The target is a DUF4259 domain-containing protein from Sphingomonadales: MGAWGSKFDENDDAADWLDEFESSPNWLSVDAALDLGEDYVEAPEASIVLAACEVVAAGLGNASPQLSETVVAWAKANSTDAAQRKSAAKHAAERVRDDSELQELWSEAEEFSEWQRHVDETISRL

The starting binder is a nanobody: QVQLVESGGGLVQAEGSLRLSCLVSGDVFNIANLGWYRQAPGKQREFVARIRKSGKTDYADSVRGRFTISKDNSKKTLYLQMGSLQPEDTAVYYCRLATLRDYWGQGTQVTVSS

The predicted pose of the binder on its target:
Amino acid sequence: MGAWGSKFDENDDAADWLDEFESSPNWLSVDAALDLGEDYVEAPEASIVLAACEVVAAGLGNASPQLSETVVAWAKANSTDAAQRKSAAKHAAERVRDDSELQELWSEAEEFSEWQRHVDETISRL
Amino acid sequence: QVQLVESGGGLVQAEGSLRLSCLVSGDVFNIANLGWYRQAPGKQREFVARIRKSGKTDYADSVRGRFTISKDNSKKTLYLQMGSLQPEDTAVYYCRLATLRDYWGQGTQVTVSS
């Protein structure tokens, strides 16, 4: 499990989740990812949150160019469902940005500011 | 290359104790979050204990008060002192070292007989 960049899909956890999602798109998987509860958010869960947030953003018409065209098309076809998840996605992404193991680990890297900008950009599209 | 070598598992009677060790090779020990997880047959892997790079510790409710996580930075070793063991603690225990890459040990079997 590792990261090769600071964008939402440049780590094994998000990439694996997105591959599985694309094979069988559904909102239950998104809801499960966004349901963080009050416990400490570990880095794999946090990475999956950001990927799920990108699916929601795509359904709102604000897709990242890095999200697969198949996923974008599915999300846009289900835009009402995406809109219902806007608030949950924004709060989960803010939790990852501010209070997660992922944030803690990035804070030790030279690319920390770049990662922060990417998360803020995701949030801005929700 | 980072490697994690676990030891200390085995068979123990209920109410007994074990100490697990995880020796970490590599220079990332001091900047990582470190933890123990376990997986019983037929169950998903579950969190047991964590010691964050800050030194703060977290425990699953099921082990709080019975297990103690600690580390020795000079020996690059993570420990789990397990006390008051019960049959429900039977599982393969894995150590985890987390940076922007996750590293896992191969696991060590802990079996608690009734």

The site is acidic, combining helix residues E101, E104, L105, W106 and E108 with loop residues M1, G2, A3, Y40 and E42. Numbering runs sequentially along each chain, without an antibody scheme. All structures here are predicted, and every verdict on binding is calculated from them, not measured. Each variant is compared with the reference, the best design so far.

Problem: Binder N33, in CDR1, hydrogen-bonds to target Y40, E101 and E104, while D102, in CDR3, pairs backbones with target M1. What follows from N to S at position 33 and D to L at position 102?

Solution: The variant is predicted to bind more weakly. No reliable pose emerges, leaving the cause open.

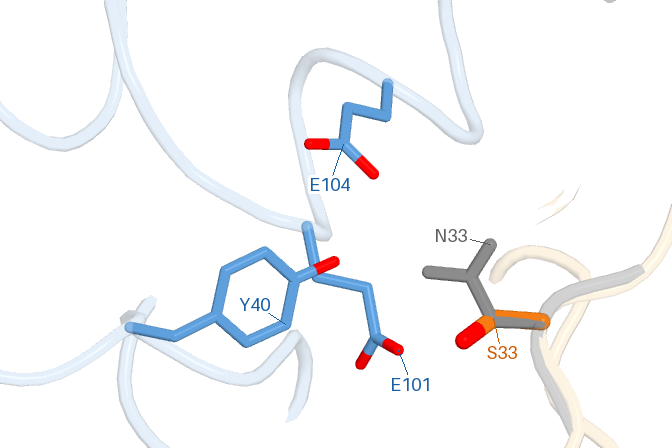
N to S at position 33, overlaid on the reference pose near target Y40, E101 and E104, with old side chains gray, new ones orange and target residues blue. Only one of the repeated predictions is pictured each time, with dashes for its possible hydrogen bonds; the description keeps to bonds found in a majority of the models.

Problem: Binder L100, in CDR3, rests against target L105 and W106. What about L to V at position 100 with N to I at position 33?

Solution: The calculation disfavors this pair and finds no dependable pose. Shorter valine may fall short of the hydrophobic patch.

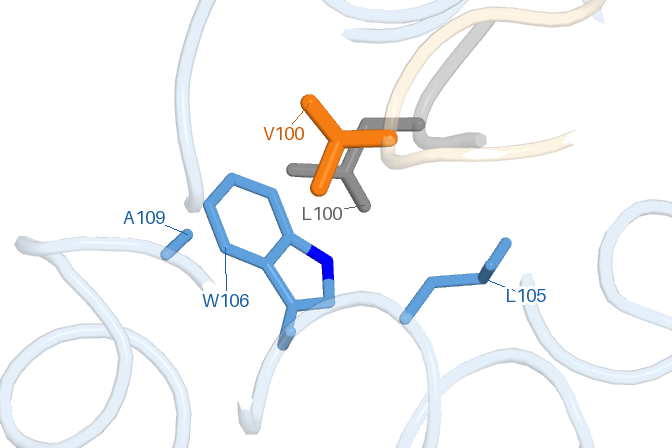
L to V at position 100, near target L105 and W106.

Problem: Binder K53, in CDR2, forms a salt bridge with target E108. How does K to L at position 53 fare with N to I at position 33?

Solution: This variant is predicted to bind far more tightly and becomes the reference. I33 packs against target E101, E104 and L105, while L53 lies against target E104 and keeps a backbone hydrogen bond to it. Nonpolar contact, including with the glutamates' carbon stems, plausibly outweighs the polar bonds surrendered, although neither change is tested alone.

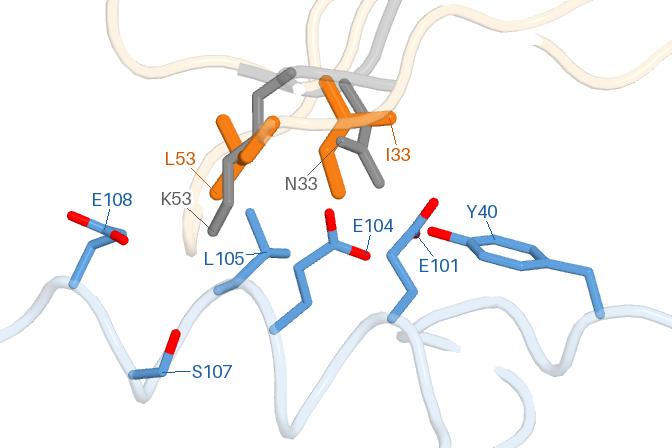
N to I at position 33 and K to L at position 53, near target E101, E104, L105 and E108.

Problem: Binder I33 sits against the helix, and A98 grazes target E101 and L105. What comes of I to T at position 33 and A to I at position 98?

Solution: The changes are expected to hurt. The pose shifts: T33 meets target W4 and D12, and I98 meets target G2, A3 and W4. The original arrangement may need hydrophobic bulk at 33 or little bulk at 98.

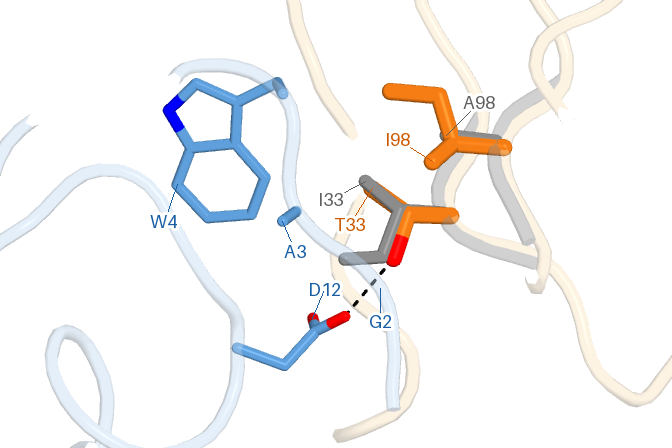
I to T at position 33 and A to I at position 98, near target G2, A3, W4 and D12, with the reference overlaid on the variant's pose.

Problem: Binder I33 and L100 both touch target L105. What about I to A at position 33 and L to D at position 100?

Solution: Predicted binding diminishes sharply, and no pose is trustworthy. Alanine removes packing surface, and aspartate probably suits neither the hydrophobic patch nor its acidic surroundings.

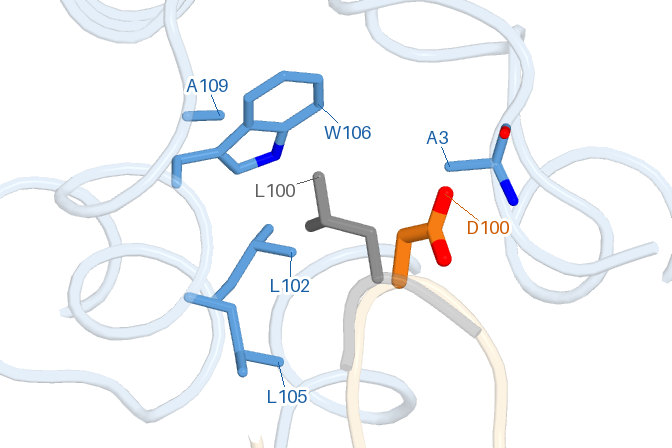
L to D at position 100, overlaid on the reference pose near target L105 and W106.

Problem: Binder R52 leans on target Y40, and T99 brushes target L105. What do R to N at position 52 and T to V at position 99 do?

Solution: They are predicted to impair binding greatly. V99 remains peripheral, N52 only skims target E104, and binder R50 loses its salt bridge to target E42. Asparagine may be too small to cover the tyrosine.

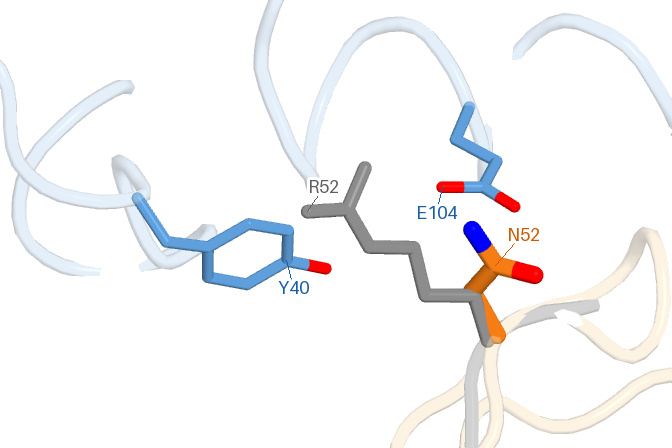
R to N at position 52, near target Y40 and E104.

Problem: Binder A98 skirts target L105, which L100 contacts closely. How do A to L at position 98 and L to V at position 100 fare?

Solution: The pair is strongly disfavored by the calculation, with no credible pose. Crowding at 98 or lost reach at 100 could be responsible.

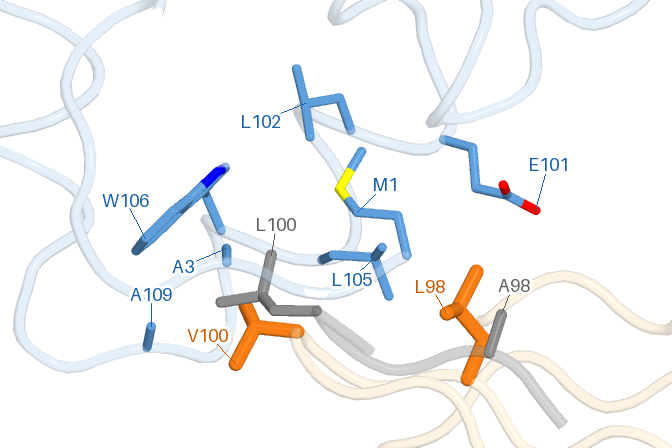
A to L at position 98 and L to V at position 100, near target E101, L105 and W106.

Problem: Binder R50 and R96 form salt bridges with target E42 and E101, respectively. What follows from R to D at position 50 and R to S at position 96?

Solution: Much weaker binding is predicted, and the pose is uncertain. Removing two positive charges and adding a negative one likely spoils the match to this acidic surface.

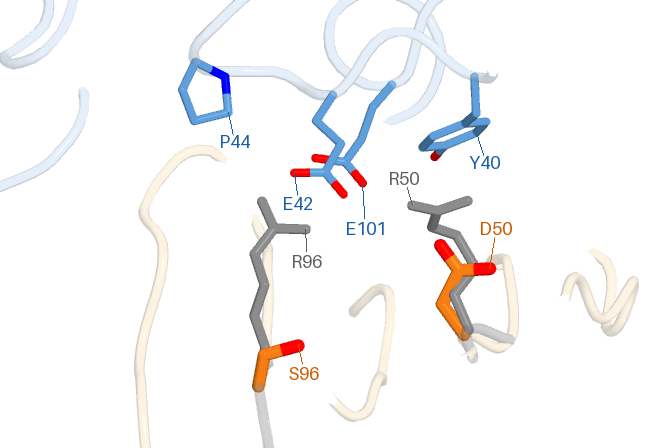
R to D at position 50 and R to S at position 96, overlaid on the reference pose near target Y40, E42 and E101.

Problem: Binder R52 touches target Y40, and R96 pairs with target E101. What about R to H at position 52 and R to K at position 96?

Solution: Predicted binding is essentially unchanged, so the reference stays. H52 packs against target Y40 and E104 and hydrogen-bonds to the latter, while K96 bridges target E42 and E101. Both seem to preserve the old roles, though opposing effects could cancel.

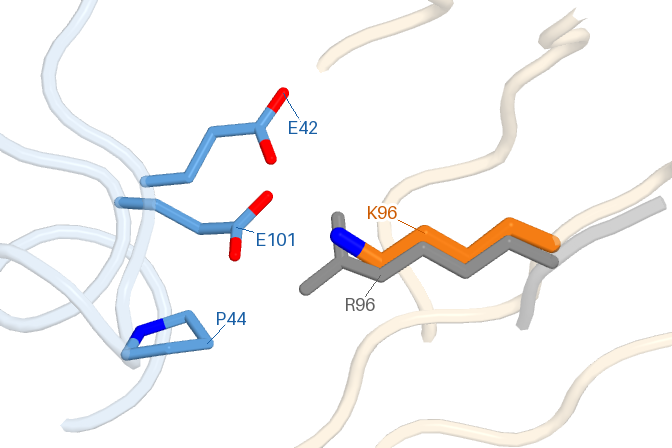
R to K at position 96, near target E42 and E101.

Problem: Binder I31 has no lasting target contact, and D102 now just brushes target P44. What comes of I to S at position 31 and D to E at position 102?

Solution: The changes are predicted to improve binding and are carried forward. S31 makes no stable contact, and E102 sits near the like-charged target E42. Binder L53 gains packing against target L105, but the changed residues' own contacts do not explain the result.

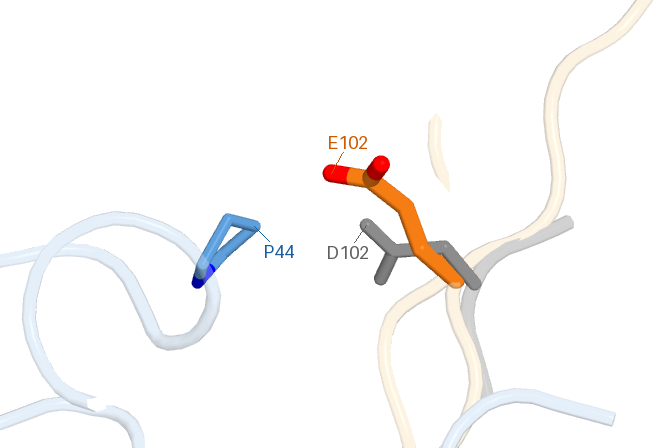
D to E at position 102, near target P44.

Problem: Binder T99 grazes target L105, and E102 lies near target E42. How do T to L at position 99 and E to S at position 102 fare?

Solution: This variant is predicted to bind far more weakly. L99 and S102 only skim target L105 and P44, respectively, so the contacts offer no clear reason.

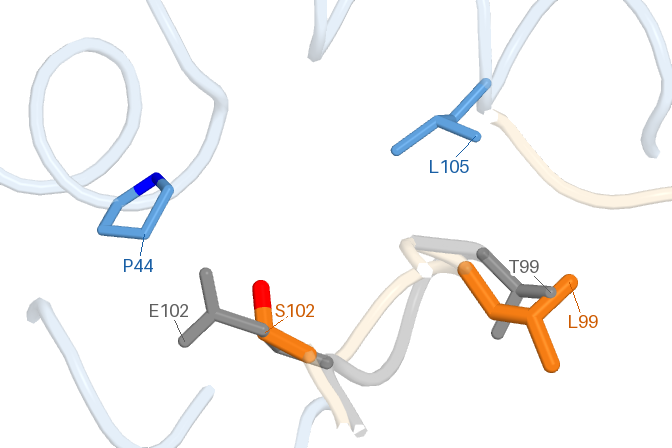
T to L at position 99 and E to S at position 102, near target L105 and P44.

Problem: Binder L53 packs against target E104 and L105, and L100 against target L105 and W106. What do L to F at position 53 and L to W at position 100 do?

Solution: The calculation heavily disfavors them. Both rings still meet the helix, but the backbone hydrogen bond from 53 to target E104 disappears. The larger side chains may fit less well.

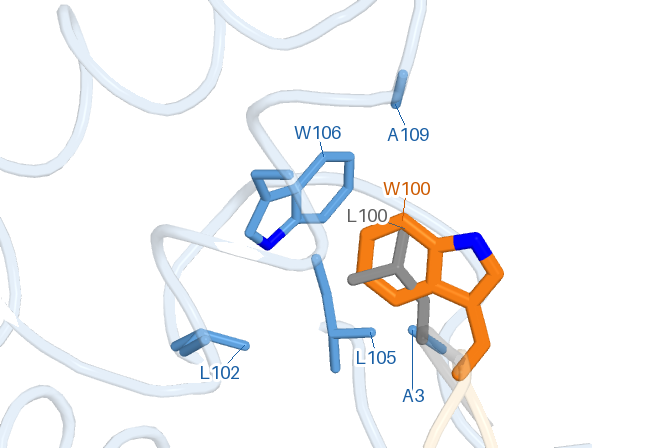
L to W at position 100, near target L105 and W106.

Problem: Binder R50 contacts target Y40 and E42, while L100 covers target L105 and W106. What about R to N at position 50 and L to Q at position 100?

Solution: These are expected to hurt considerably. N50 hydrogen-bonds to target Y40 but forms no salt bridge, and Q100 scarcely touches the hydrophobic patch. New contacts elsewhere, including binder F47 against target Y40, apparently cannot compensate.

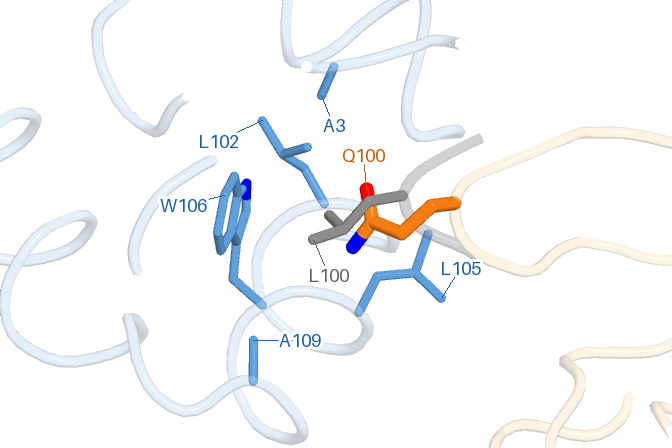
L to Q at position 100, near target L105 and W106.

Problem: Binder R52 rests on target Y40, and T57 has no consistent target contact. What follows from R to H at position 52 and T to I at position 57?

Solution: The pair is predicted to boost binding, giving a new reference. H52 retains target Y40 and adds packing and a hydrogen bond with target E104, while I57 makes no steady contact. Histidine plausibly contributes, but it gave no net gain alongside K96, so credit remains uncertain.

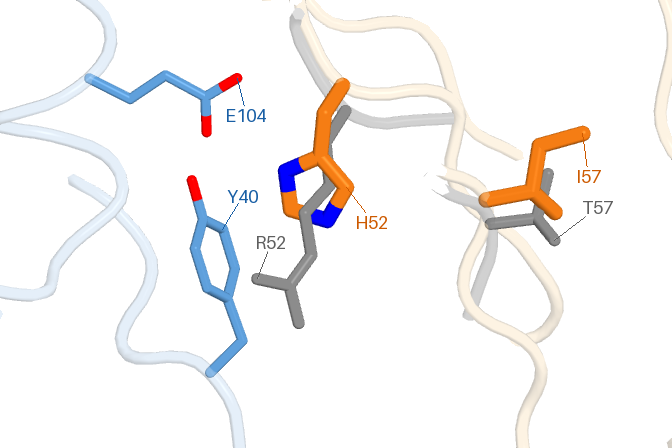
R to H at position 52 and T to I at position 57, near target Y40 and E104.

Problem: Binder I33 and L53 both pack against target E104. How do I to F at position 33 and L to N at position 53 fare?

Solution: Binding is predicted to be much weaker. F33 reaches target Y40 and N53 hydrogen-bonds to target E108, but binder residues 52 and 53 stop packing against target E104. That lost fit may outweigh the additions.

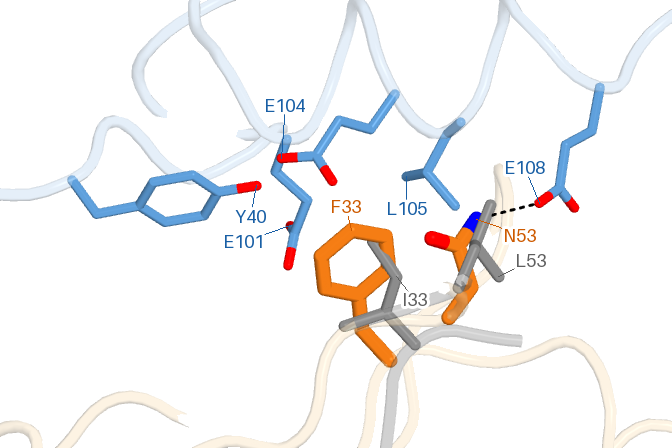
I to F at position 33 and L to N at position 53, near target Y40, E104 and E108.

Problem: Binder R50 pairs with target E42, and E102 now grazes target M1 and P44. What comes of R to F at position 50 and E to N at position 102?

Solution: The calculation predicts greatly impaired binding. F50 still lies against target Y40 and N102 meets target P44, but the salt bridge vanishes and binder H52 loses its packing against target Y40. The missing charge is a likely contributor.

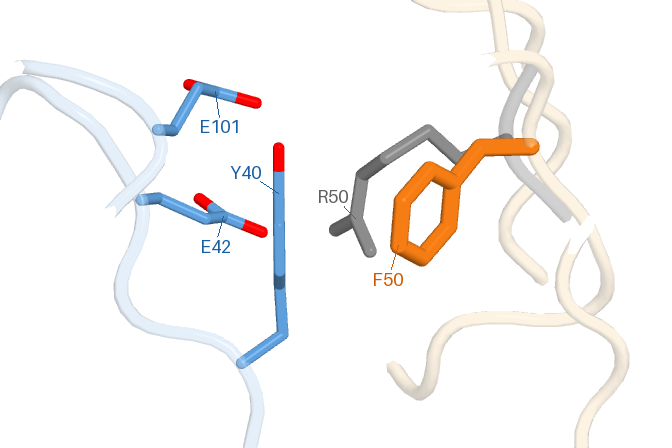
R to F at position 50, near target Y40 and E42.

The best design overall carries S31, I33, H52, L53, I57 and E102, and is predicted to bind far more tightly than the start, with a confidently modelled interface: QVQLVESGGGLVQAEGSLRLSCLVSGDVFNSAILGWYRQAPGKQREFVARIHLSGKIDYADSVRGRFTISKDNSKKTLYLQMGSLQPEDTAVYYCRLATLREYWGQGTQVTVSS

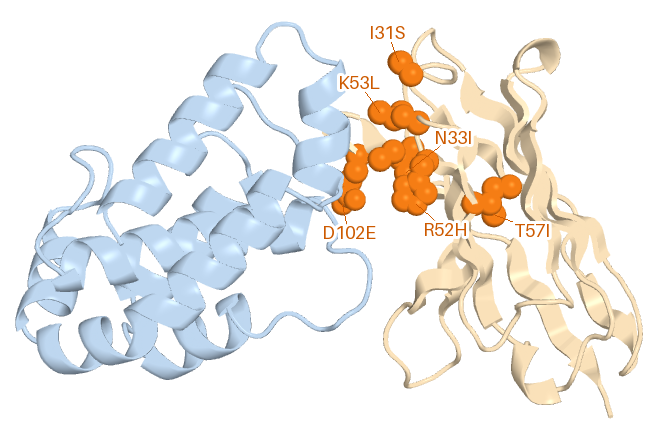
The final complex, with the target pale blue, the binder pale orange and side chains that differ from the start as orange spheres.

Because the changes come in pairs, lessons about single positions remain inferences. The predictions favor medium-sized aliphatic side chains along the target helix: binder I33 against target E101, E104 and L105, binder L53 against target E104 and E108, and binder L100 against target L105 and W106. They also favor positive charge at binder 50 and 96, facing target E42 and E101, and a residue at 52, such as histidine, that can cover target Y40. Binder Y37, hydrogen-bonded to target E42, and R101, against target G2, complete the interface but are never varied.

The predictions argue against removing the charge at binder 50, enlarging 98 or 99, replacing leucine at 100, or putting aromatic rings at 33 and 53. Acidic as this target is, the favored design combines a few well-placed salt bridges with close nonpolar packing.